# Changing a nanobody against a bacterial helix-turn-helix regulator

The target is a bacterial helix-turn-helix transcriptional regulator, or possibly one domain of it.

Target sequence: MESYLDIERLASLVRKKRGSRGLRETATDIGNVSPSTLSRVESGKMPDMETFVALCNWLQVPPAELFRTSKEEQLDTPEAIAIQLRADKNLDPAIANALASLVKAAYRDLSQNDGELKQDP

Starting nanobody: QVKLQESGGGLVQPGGSLRLSCASSVPLSSLADVGWYRQAPGKQRELVAGIDIRGNTDYADSVKGRFTISRDDAKNTVFLQMNSLTTEDTAVYYCNAILLDPETDEEYWGQGTQVTVSS

Predicted starting complex, target first:
Amino acid sequence: MESYLDIERLASLVRKKRGSRGLRETATDIGNVSPSTLSRVESGKMPDMETFVALCNWLQVPPAELFRTSKEEQLDTPEAIAIQLRADKNLDPAIANALASLVKAAYRDLSQNDGELKQDP
Amino acid sequence: QVKLQESGGGLVQPGGSLRLSCASSVPLSSLADVGWYRQAPGKQRELVAGIDIRGNTDYADSVKGRFTISRDDAKNTVFLQMNSLTTEDTAVYYCNAILLDPETDEEYWGQGTQVTVSS
Repeated sequence: MESYLDIERLASLVRKKRGSRGLRETATDIGNVSPSTLSRVESGKMPDMETFVALCNWLQVPPAELFRTSKEEQLDTPEAIAIQLRADKNLDPAIANALASLVKAAYRDLSQNDGELKQDP
Repeated sequence: QVKLQESGGGLVQPGGSLRLSCASSVPLSSLADVGWYRQAPGKQRELVAGIDIRGNTDYADSVKGRFTISRDDAKNTVFLQMNSLTTEDTAVYYCNAILLDPETDEEYWGQGTQVTVSS
């Protein structure tokens, strides 16, 4: 989870959804997350599994969207990403294959609608 | 280490007002959130209000509309304006702070200031 979880994306999504709401009220709404833990995640600290699940449920984002895929500036083929997922000993092979397939589908959709993601830094 | 110093507590009649202050030994820009908790005799400590580094606030339902939390970065101080006080607001009020980039899940507490609402 650690090296493959896109903590910067998770932090950004959490900050965006919290928006103008207070830190403590938001932590209560998420459930099973303390205000200090929420602050740590917003600052880019890696959550434990229970916190990660709670955040994904609150964000209404599938966990697969938070793994390091096309967002890691690996602007090469989705096959390179799939290889990295399948090589991760911390992932169950069935889960790794499902994630690889999801990445391939998303990458094709993004390539066809690529106006938003073609911005060079 | 963050040091928090509360002030502004005291005895007030029902319907009265008090303004609590929490002075921080570090810039408020170093804190992700500063909050006020209270603990009445025989009760659990409960959250009253919080304000984060972006100025977003939250309040317990029991104090909404009566209490206002605010921050003054130049004074390194967070305030709790308490209006329309009732005897149910009698408690020790504690300031609590969370670092912006905590290494661990820890919080800093002040020593507390007594608020007593009595006729």

The site on the target spans a loop from Gly19 to Gly22, the helical residues beside it, including Arg18, Leu23, Arg24 and Glu25, and a mostly helical stretch from Ser34 to Glu42. Numbering is sequential along each chain and follows no antibody scheme.

At the start, binder Asp33, Tyr37, Leu47, Asn96 and Ile98 surround target Arg24. The binder's CDR2 loop lies along the target's loop, while CDR3 reaches target Pro35, Ser36 and Arg40.

All structures and binding outcomes here are computed predictions, not measurements. Each candidate is made from the best design so far and compared with it.

## G50Q + D52K

How do G50Q + D52K affect the binder's recognition of the target?

Result: Predicted recognition suffers. Binder Asp52 forms a salt bridge with target Arg18, which lysine would probably repel, and glutamine adds bulk where binder Gly50 grazes target Arg24. The candidate has no reliable pose to confirm either explanation.

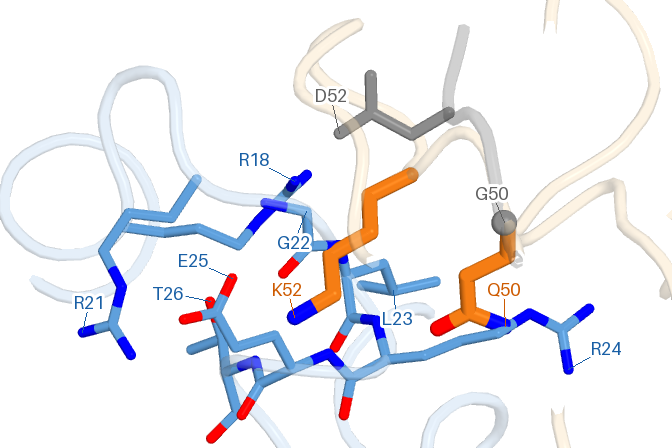
G50Q and D52K are overlaid on the earlier pose near target Arg18 and Arg24, with old side chains gray, new ones orange and target residues blue. Here and below, any dashes link polar atoms that lie close in one sampled model; a bond that most other predictions lack is treated as absent in the text.

## D52H + I98F + E103V

Good or bad for binding: D52H + I98F + E103V?

Result: Neither, by prediction, so the starting design stays. Binder His52 trades the salt bridge to target Arg18 for packing on Leu23, and binder Val103 loses a backbone hydrogen bond to target Arg40. Gains may offset this: binder Phe98 leaves target Arg24 but reaches Leu23 and Ser39, and binder Asp105 pairs with target Arg40.

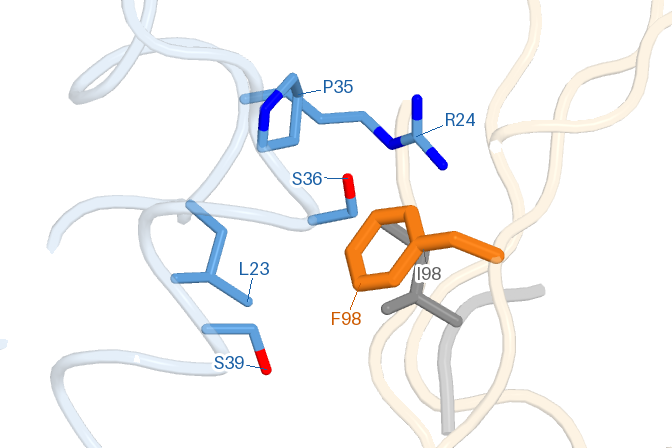
I98F is shown with target Leu23, Arg24, Pro35, Ser36 and Ser39.

## I98F + L99P + P102D

In the model, do I98F + L99P + P102D tighten or loosen the complex?

Result: Neither; the modelled complex is about as tight, and the changes are dropped. Binder Phe98 covers target Arg24, Pro35 and Ser36, as isoleucine does, and binder Asp102 keeps the backbone hydrogen bond to target Arg40. New contacts, including a backbone hydrogen bond from binder Pro99 to target Ser36, bring no net benefit.

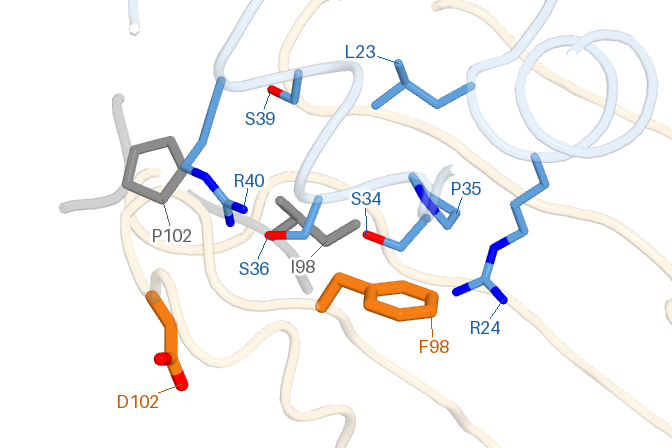
I98F and P102D appear beside target Arg24, Pro35, Ser36 and Arg40.

## D105S

Is the D105S candidate going to bind the target worse?

Result: No, it is predicted to bind better and becomes the best design so far. In CDR3, Asp105 hydrogen-bonds to target Ser36, whereas serine bonds to target Arg40. A small hydroxyl may fit here more easily than a carboxylate, which is costly to strip of water.

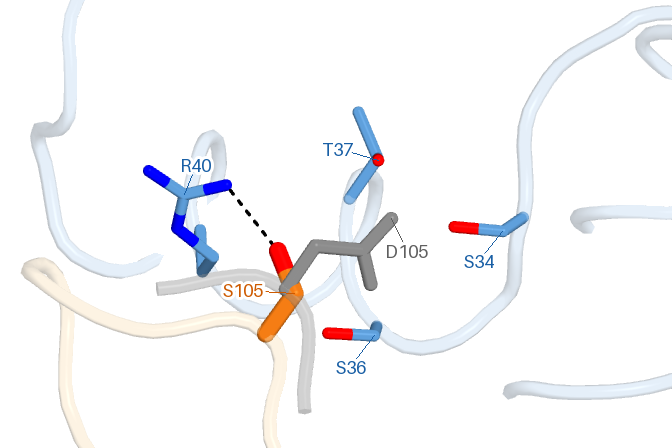
D105S is shown with target Ser36, Thr37 and Arg40.

## N56E + I98F + L99T

How do N56E + I98F + L99T rate as changes to binding?

Result: Very harmful, the model predicts, and no dependable pose emerges. Binder Asn56 hydrogen-bonds to the backbone of target Gly19 and rests against Ser20, a fit that the longer, charged glutamate may spoil. This candidate cannot separate that effect from the CDR3 changes.

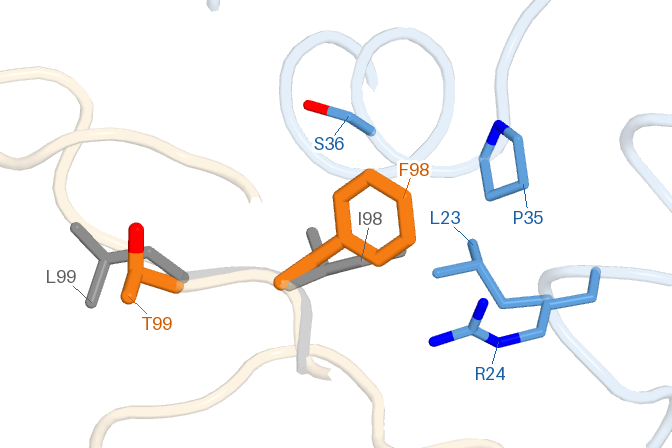
I98F and L99T are overlaid on the earlier pose near target Arg24, Pro35 and Ser36.

## N56D

What does N56D do to recognition of the target?

Result: Predicted recognition suffers, and the pose becomes uncertain. Aspartate is about the size of asparagine but replaces its amide with a charged group that cannot donate a hydrogen bond. That probably costs the bond to the backbone of target Gly19.

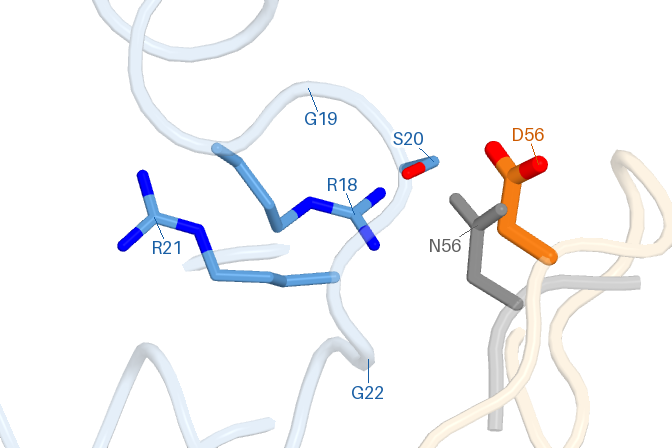
N56D is shown against target Gly19, Ser20 and Arg21.

## T57I + I98F + L99T

Good or bad for binding: T57I + I98F + L99T?

Result: Good, by prediction, and all are carried forward. Binder Thr99 makes a backbone hydrogen bond to target Ser36, where leucine has no lasting contact. Binder Phe98 lies against target Arg24 and Pro35, while binder Ile57, like threonine, only brushes target Gly22.

Elsewhere, binder Asp52 and Asn56 gain bonds to the backbone of target Leu23 and Arg21, respectively. A closer fit of CDR2 may outweigh losses such as the salt bridge from binder Glu103 to target Lys45, though no single change can be credited. The outcome also points to N56E as the problem in N56E + I98F + L99T.

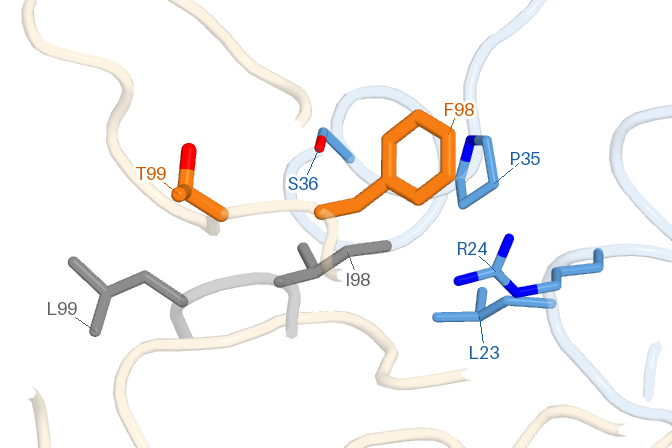
I98F and L99T appear with target Arg24, Pro35 and Ser36.

## N56Q + P102D

In the model, do N56Q + P102D tighten or loosen the complex?

Result: They loosen the modelled complex greatly. Binder Gln56 still touches target Ser20 but loses the backbone bonds to Gly19 and Arg21, and binder Asp52 loses its bond to target Leu23. A new salt bridge from binder Asp102 to target Arg40 does not compensate. Glutamine may simply hold its amide too far out.

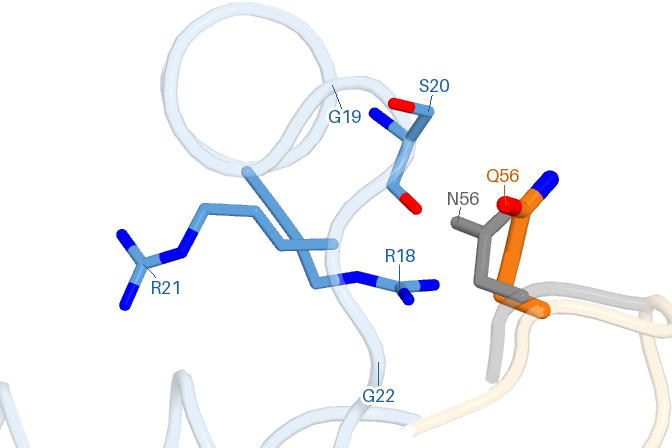
N56Q is shown beside target Gly19, Ser20 and Arg21.

## R54K + N56D + L100T

Will the R54K + N56D + L100T candidate bind worse?

Result: Yes, far worse by prediction, with no trustworthy pose. The changes put at risk binder Arg54's salt bridge to target Glu42 and binder Leu100's backbone bond to target Arg40. N56D, already unfavorable alone, is a likely contributor.

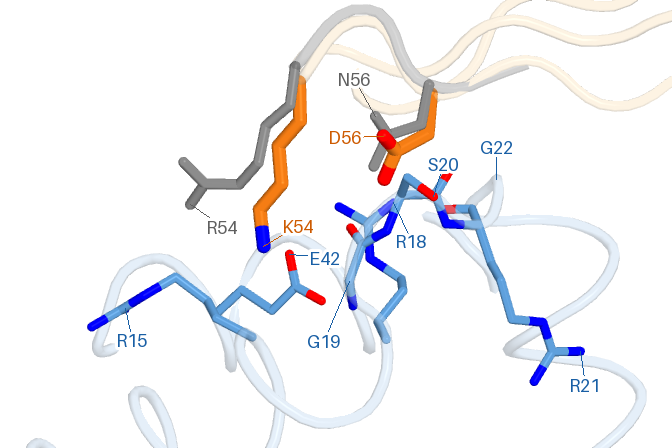
R54K and N56D are overlaid on the earlier pose near target Arg18, Gly19 and Glu42.

## N56E

How does N56E rate as a change to binding?

Result: Very harmful, in the prediction. The model cannot place the binder reliably. Glutamate is longer than asparagine and lacks its hydrogen-bond donor, so it probably cannot keep the bonds to the backbone of target Gly19 and Arg21.

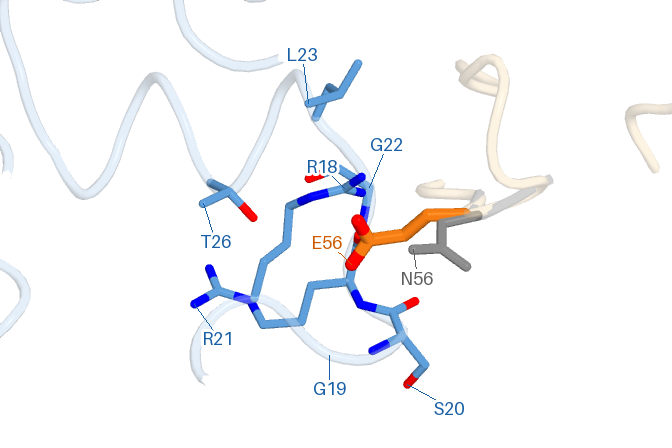
N56E is overlaid on the earlier pose beside target Gly19, Ser20 and Arg21.

## D33E + D58L + E106T

What effect do D33E + D58L + E106T have on recognition?

Result: Predicted recognition suffers badly, and no clear pose remains. Binder Asp33 pairs with target Arg24, binder Asp58 bonds to the backbone of target Gly22, Arg24 and Glu25, and binder Glu106 pairs with target Arg40. Lengthening the first, making the second nonpolar and neutralizing the third could each do damage.

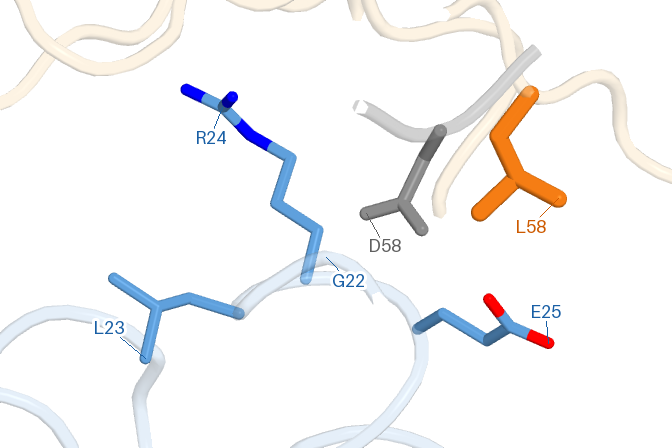
D58L is shown with target Gly22, Leu23, Arg24 and Glu25.

## D33E + T99S + E106R

Good or bad for binding: D33E + T99S + E106R?

Result: Very bad, the model predicts, without settling on a pose. Arginine at binder position 106 would set a positive charge against target Arg40, and D33E may misalign the salt bridge to target Arg24. Serine could in principle keep binder Thr99's backbone bond, but the effects are not separated.

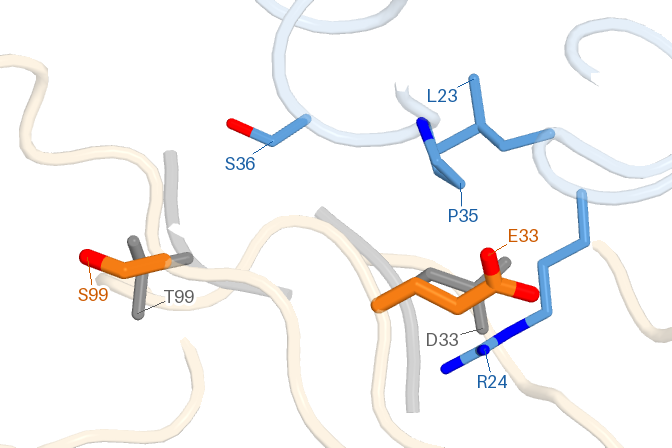
D33E and T99S appear near target Arg24 and Ser36.

## Y59E + D101L

In the model, do Y59E + D101L tighten or loosen the complex?

Result: They tighten the modelled complex and join the best design so far. Direct contacts do not explain why: before and after, binder position 59 has no lasting contact and position 101 only grazes target Arg40.

The effect may be indirect. Binder Thr99 gains a backbone bond to target Arg40, and binder Asp58 settles against target Arg24 while losing its bond to Gly22.

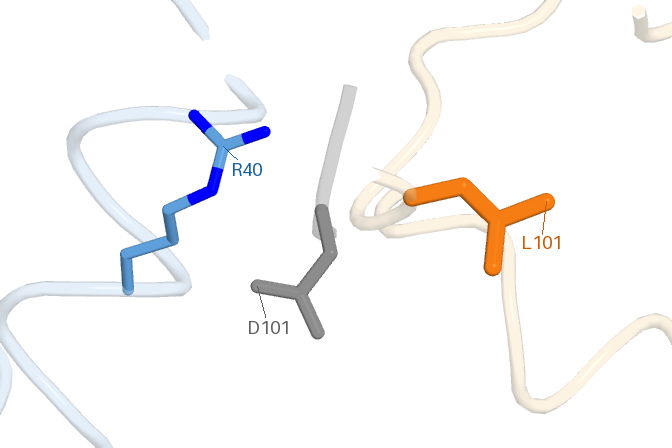
D101L is shown beside target Arg40.

## N56E on the updated design

With Y59E + D101L in place, is the N56E candidate going to bind worse?

Result: Yes, predicted binding is far worse and the pose unreliable. In the best design so far, binder Asn56 still bonds to the backbone of target Gly19 and Arg21. The target's nearby arginines apparently do not make an acid suitable for that job.

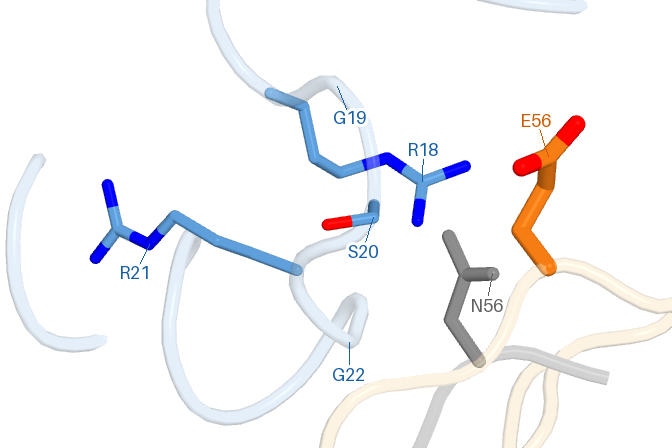
N56E appears with the target stretch from Arg18 to Gly22.

## L100Y

How does L100Y rate as a change to binding?

Result: Very harmful, by prediction. Binder Leu100 only skims the target, whereas tyrosine packs against target Ser39 and Ser43, hydrogen-bonds to Ser43 and makes a backbone bond to Arg40. However, the bonds from binder Asp52 to target Leu23 and from binder Thr99 to target Arg40 disappear. The larger ring may win local contacts by shifting the rest of the interface.

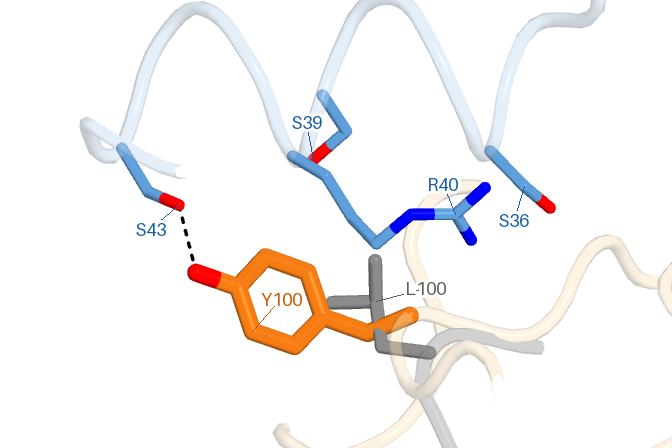
L100Y is shown with target Ser39, Arg40 and Ser43.

## G35F + D58H + F98W

How do G35F + D58H + F98W affect recognition?

Result: Predicted recognition suffers severely, leaving no credible pose. Every change enlarges a binder residue next to target Arg24, so crowding is plausible. Histidine also removes the carboxylate with which binder Asp58 holds the backbone of target Arg24 and Glu25.

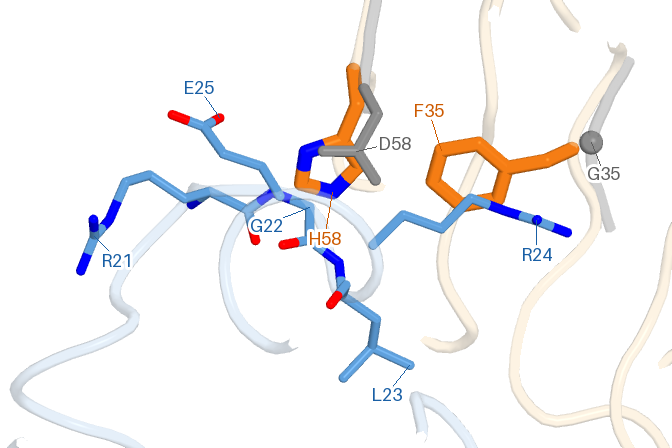
G35F and D58H are overlaid on the earlier pose near target Gly22, Arg24 and Glu25.

## A32S + D52M + T99H

Good or bad for binding: A32S + D52M + T99H?

Result: Very bad, in the model, and the placement is uncertain. Methionine cannot reproduce binder Asp52's salt bridge to target Arg18 and is a poor partner for the Leu23 backbone. Histidine might also disturb binder Thr99's backbone bonds, while the effect at binder Ala32, which hardly meets the target, is unclear.

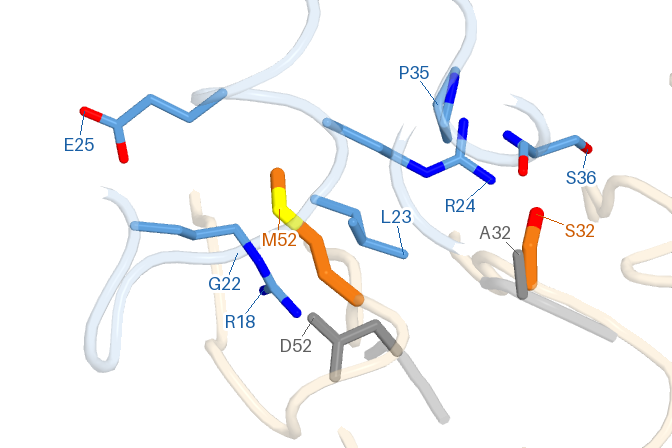
A32S and D52M are overlaid on the earlier pose near target Arg18, Leu23 and Pro35.

## A32E + R54D + N56D

In the model, do A32E + R54D + N56D tighten or loosen the complex?

Result: They loosen the modelled complex greatly, and no firm pose is found. Binder Arg54 sits near the like charge of target Arg18, but it also bonds to target Gly19 and pairs with Glu42, which aspartate would probably repel. Losing binder Asn56 and adding a larger, charged side chain at position 32 may compound the harm.

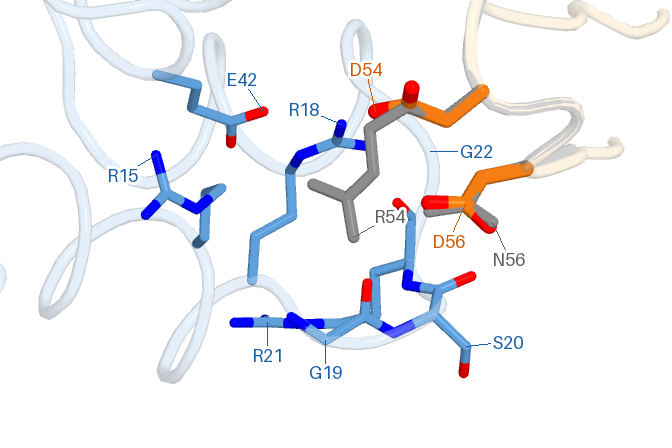
R54D and N56D are overlaid on the earlier pose near target Arg18, Gly19 and Glu42.

## R54H + F98A + L101V

Will the R54H + F98A + L101V candidate bind worse?

Result: Yes, it is expected to bind far worse, and its pose is unresolved. Alanine removes the ring resting on target Arg24 and Pro35, and the shorter, mostly neutral histidine probably loses the salt bridge to target Glu42. Binder Leu101 has little contact to lose, though its part is not isolated.

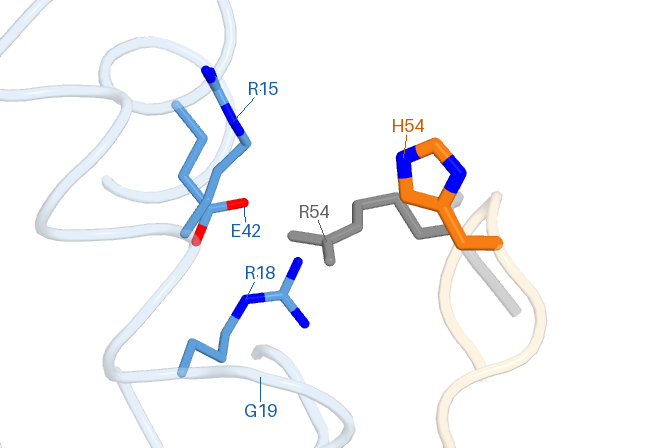
R54H is shown with target Arg15, Arg18, Gly19 and Glu42.

## The best design overall

The best design carries T57I + Y59E + I98F + L99T + D101L + D105S. It is predicted to bind far better than the starting nanobody, with moderate confidence in the modelled interface.

Final sequence: QVKLQESGGGLVQPGGSLRLSCASSVPLSSLADVGWYRQAPGKQRELVAGIDIRGNIDEADSVKGRFTISRDDAKNTVFLQMNSLTTEDTAVYYCNAFTLLPETSEEYWGQGTQVTVSS

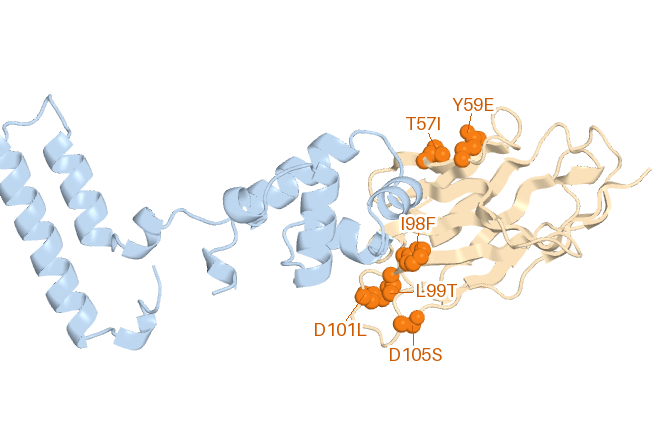
The final complex shows the target in pale blue and the binder in pale orange, with side chains that differ from the start as orange spheres.

## What does this target want from a binder?

The predictions favor enclosing target Arg24 with a short acid at binder position 33, hydrogen bonds from Tyr37 and Asn96, and nonpolar packing from Leu47 and Phe98. Phenylalanine also appears in candidates that bring no gain, so its advantage over isoleucine is unproven.

In CDR2, they favor short polar side chains that meet the target's backbone: Asp52, which also pairs with target Arg18, Asp58 and Asn56. The evidence is clearest for Asn56, where single changes to either acid weaken predicted binding. Binder Arg54 supplies a long, positive partner for target Glu42.

In CDR3, they favor Ser105 over aspartate, along with a loop that presents the Thr99 backbone to target Ser36 and Arg40 and the acid of binder Glu106 to that same arginine.

The predictions argue against tyrosine at binder position 100 and, less directly, against extra bulk around target Arg24 or the loss of existing salt bridges. They also discourage adding acids merely because the site is rich in arginine: side-chain length and hydrogen bonding need to fit as well.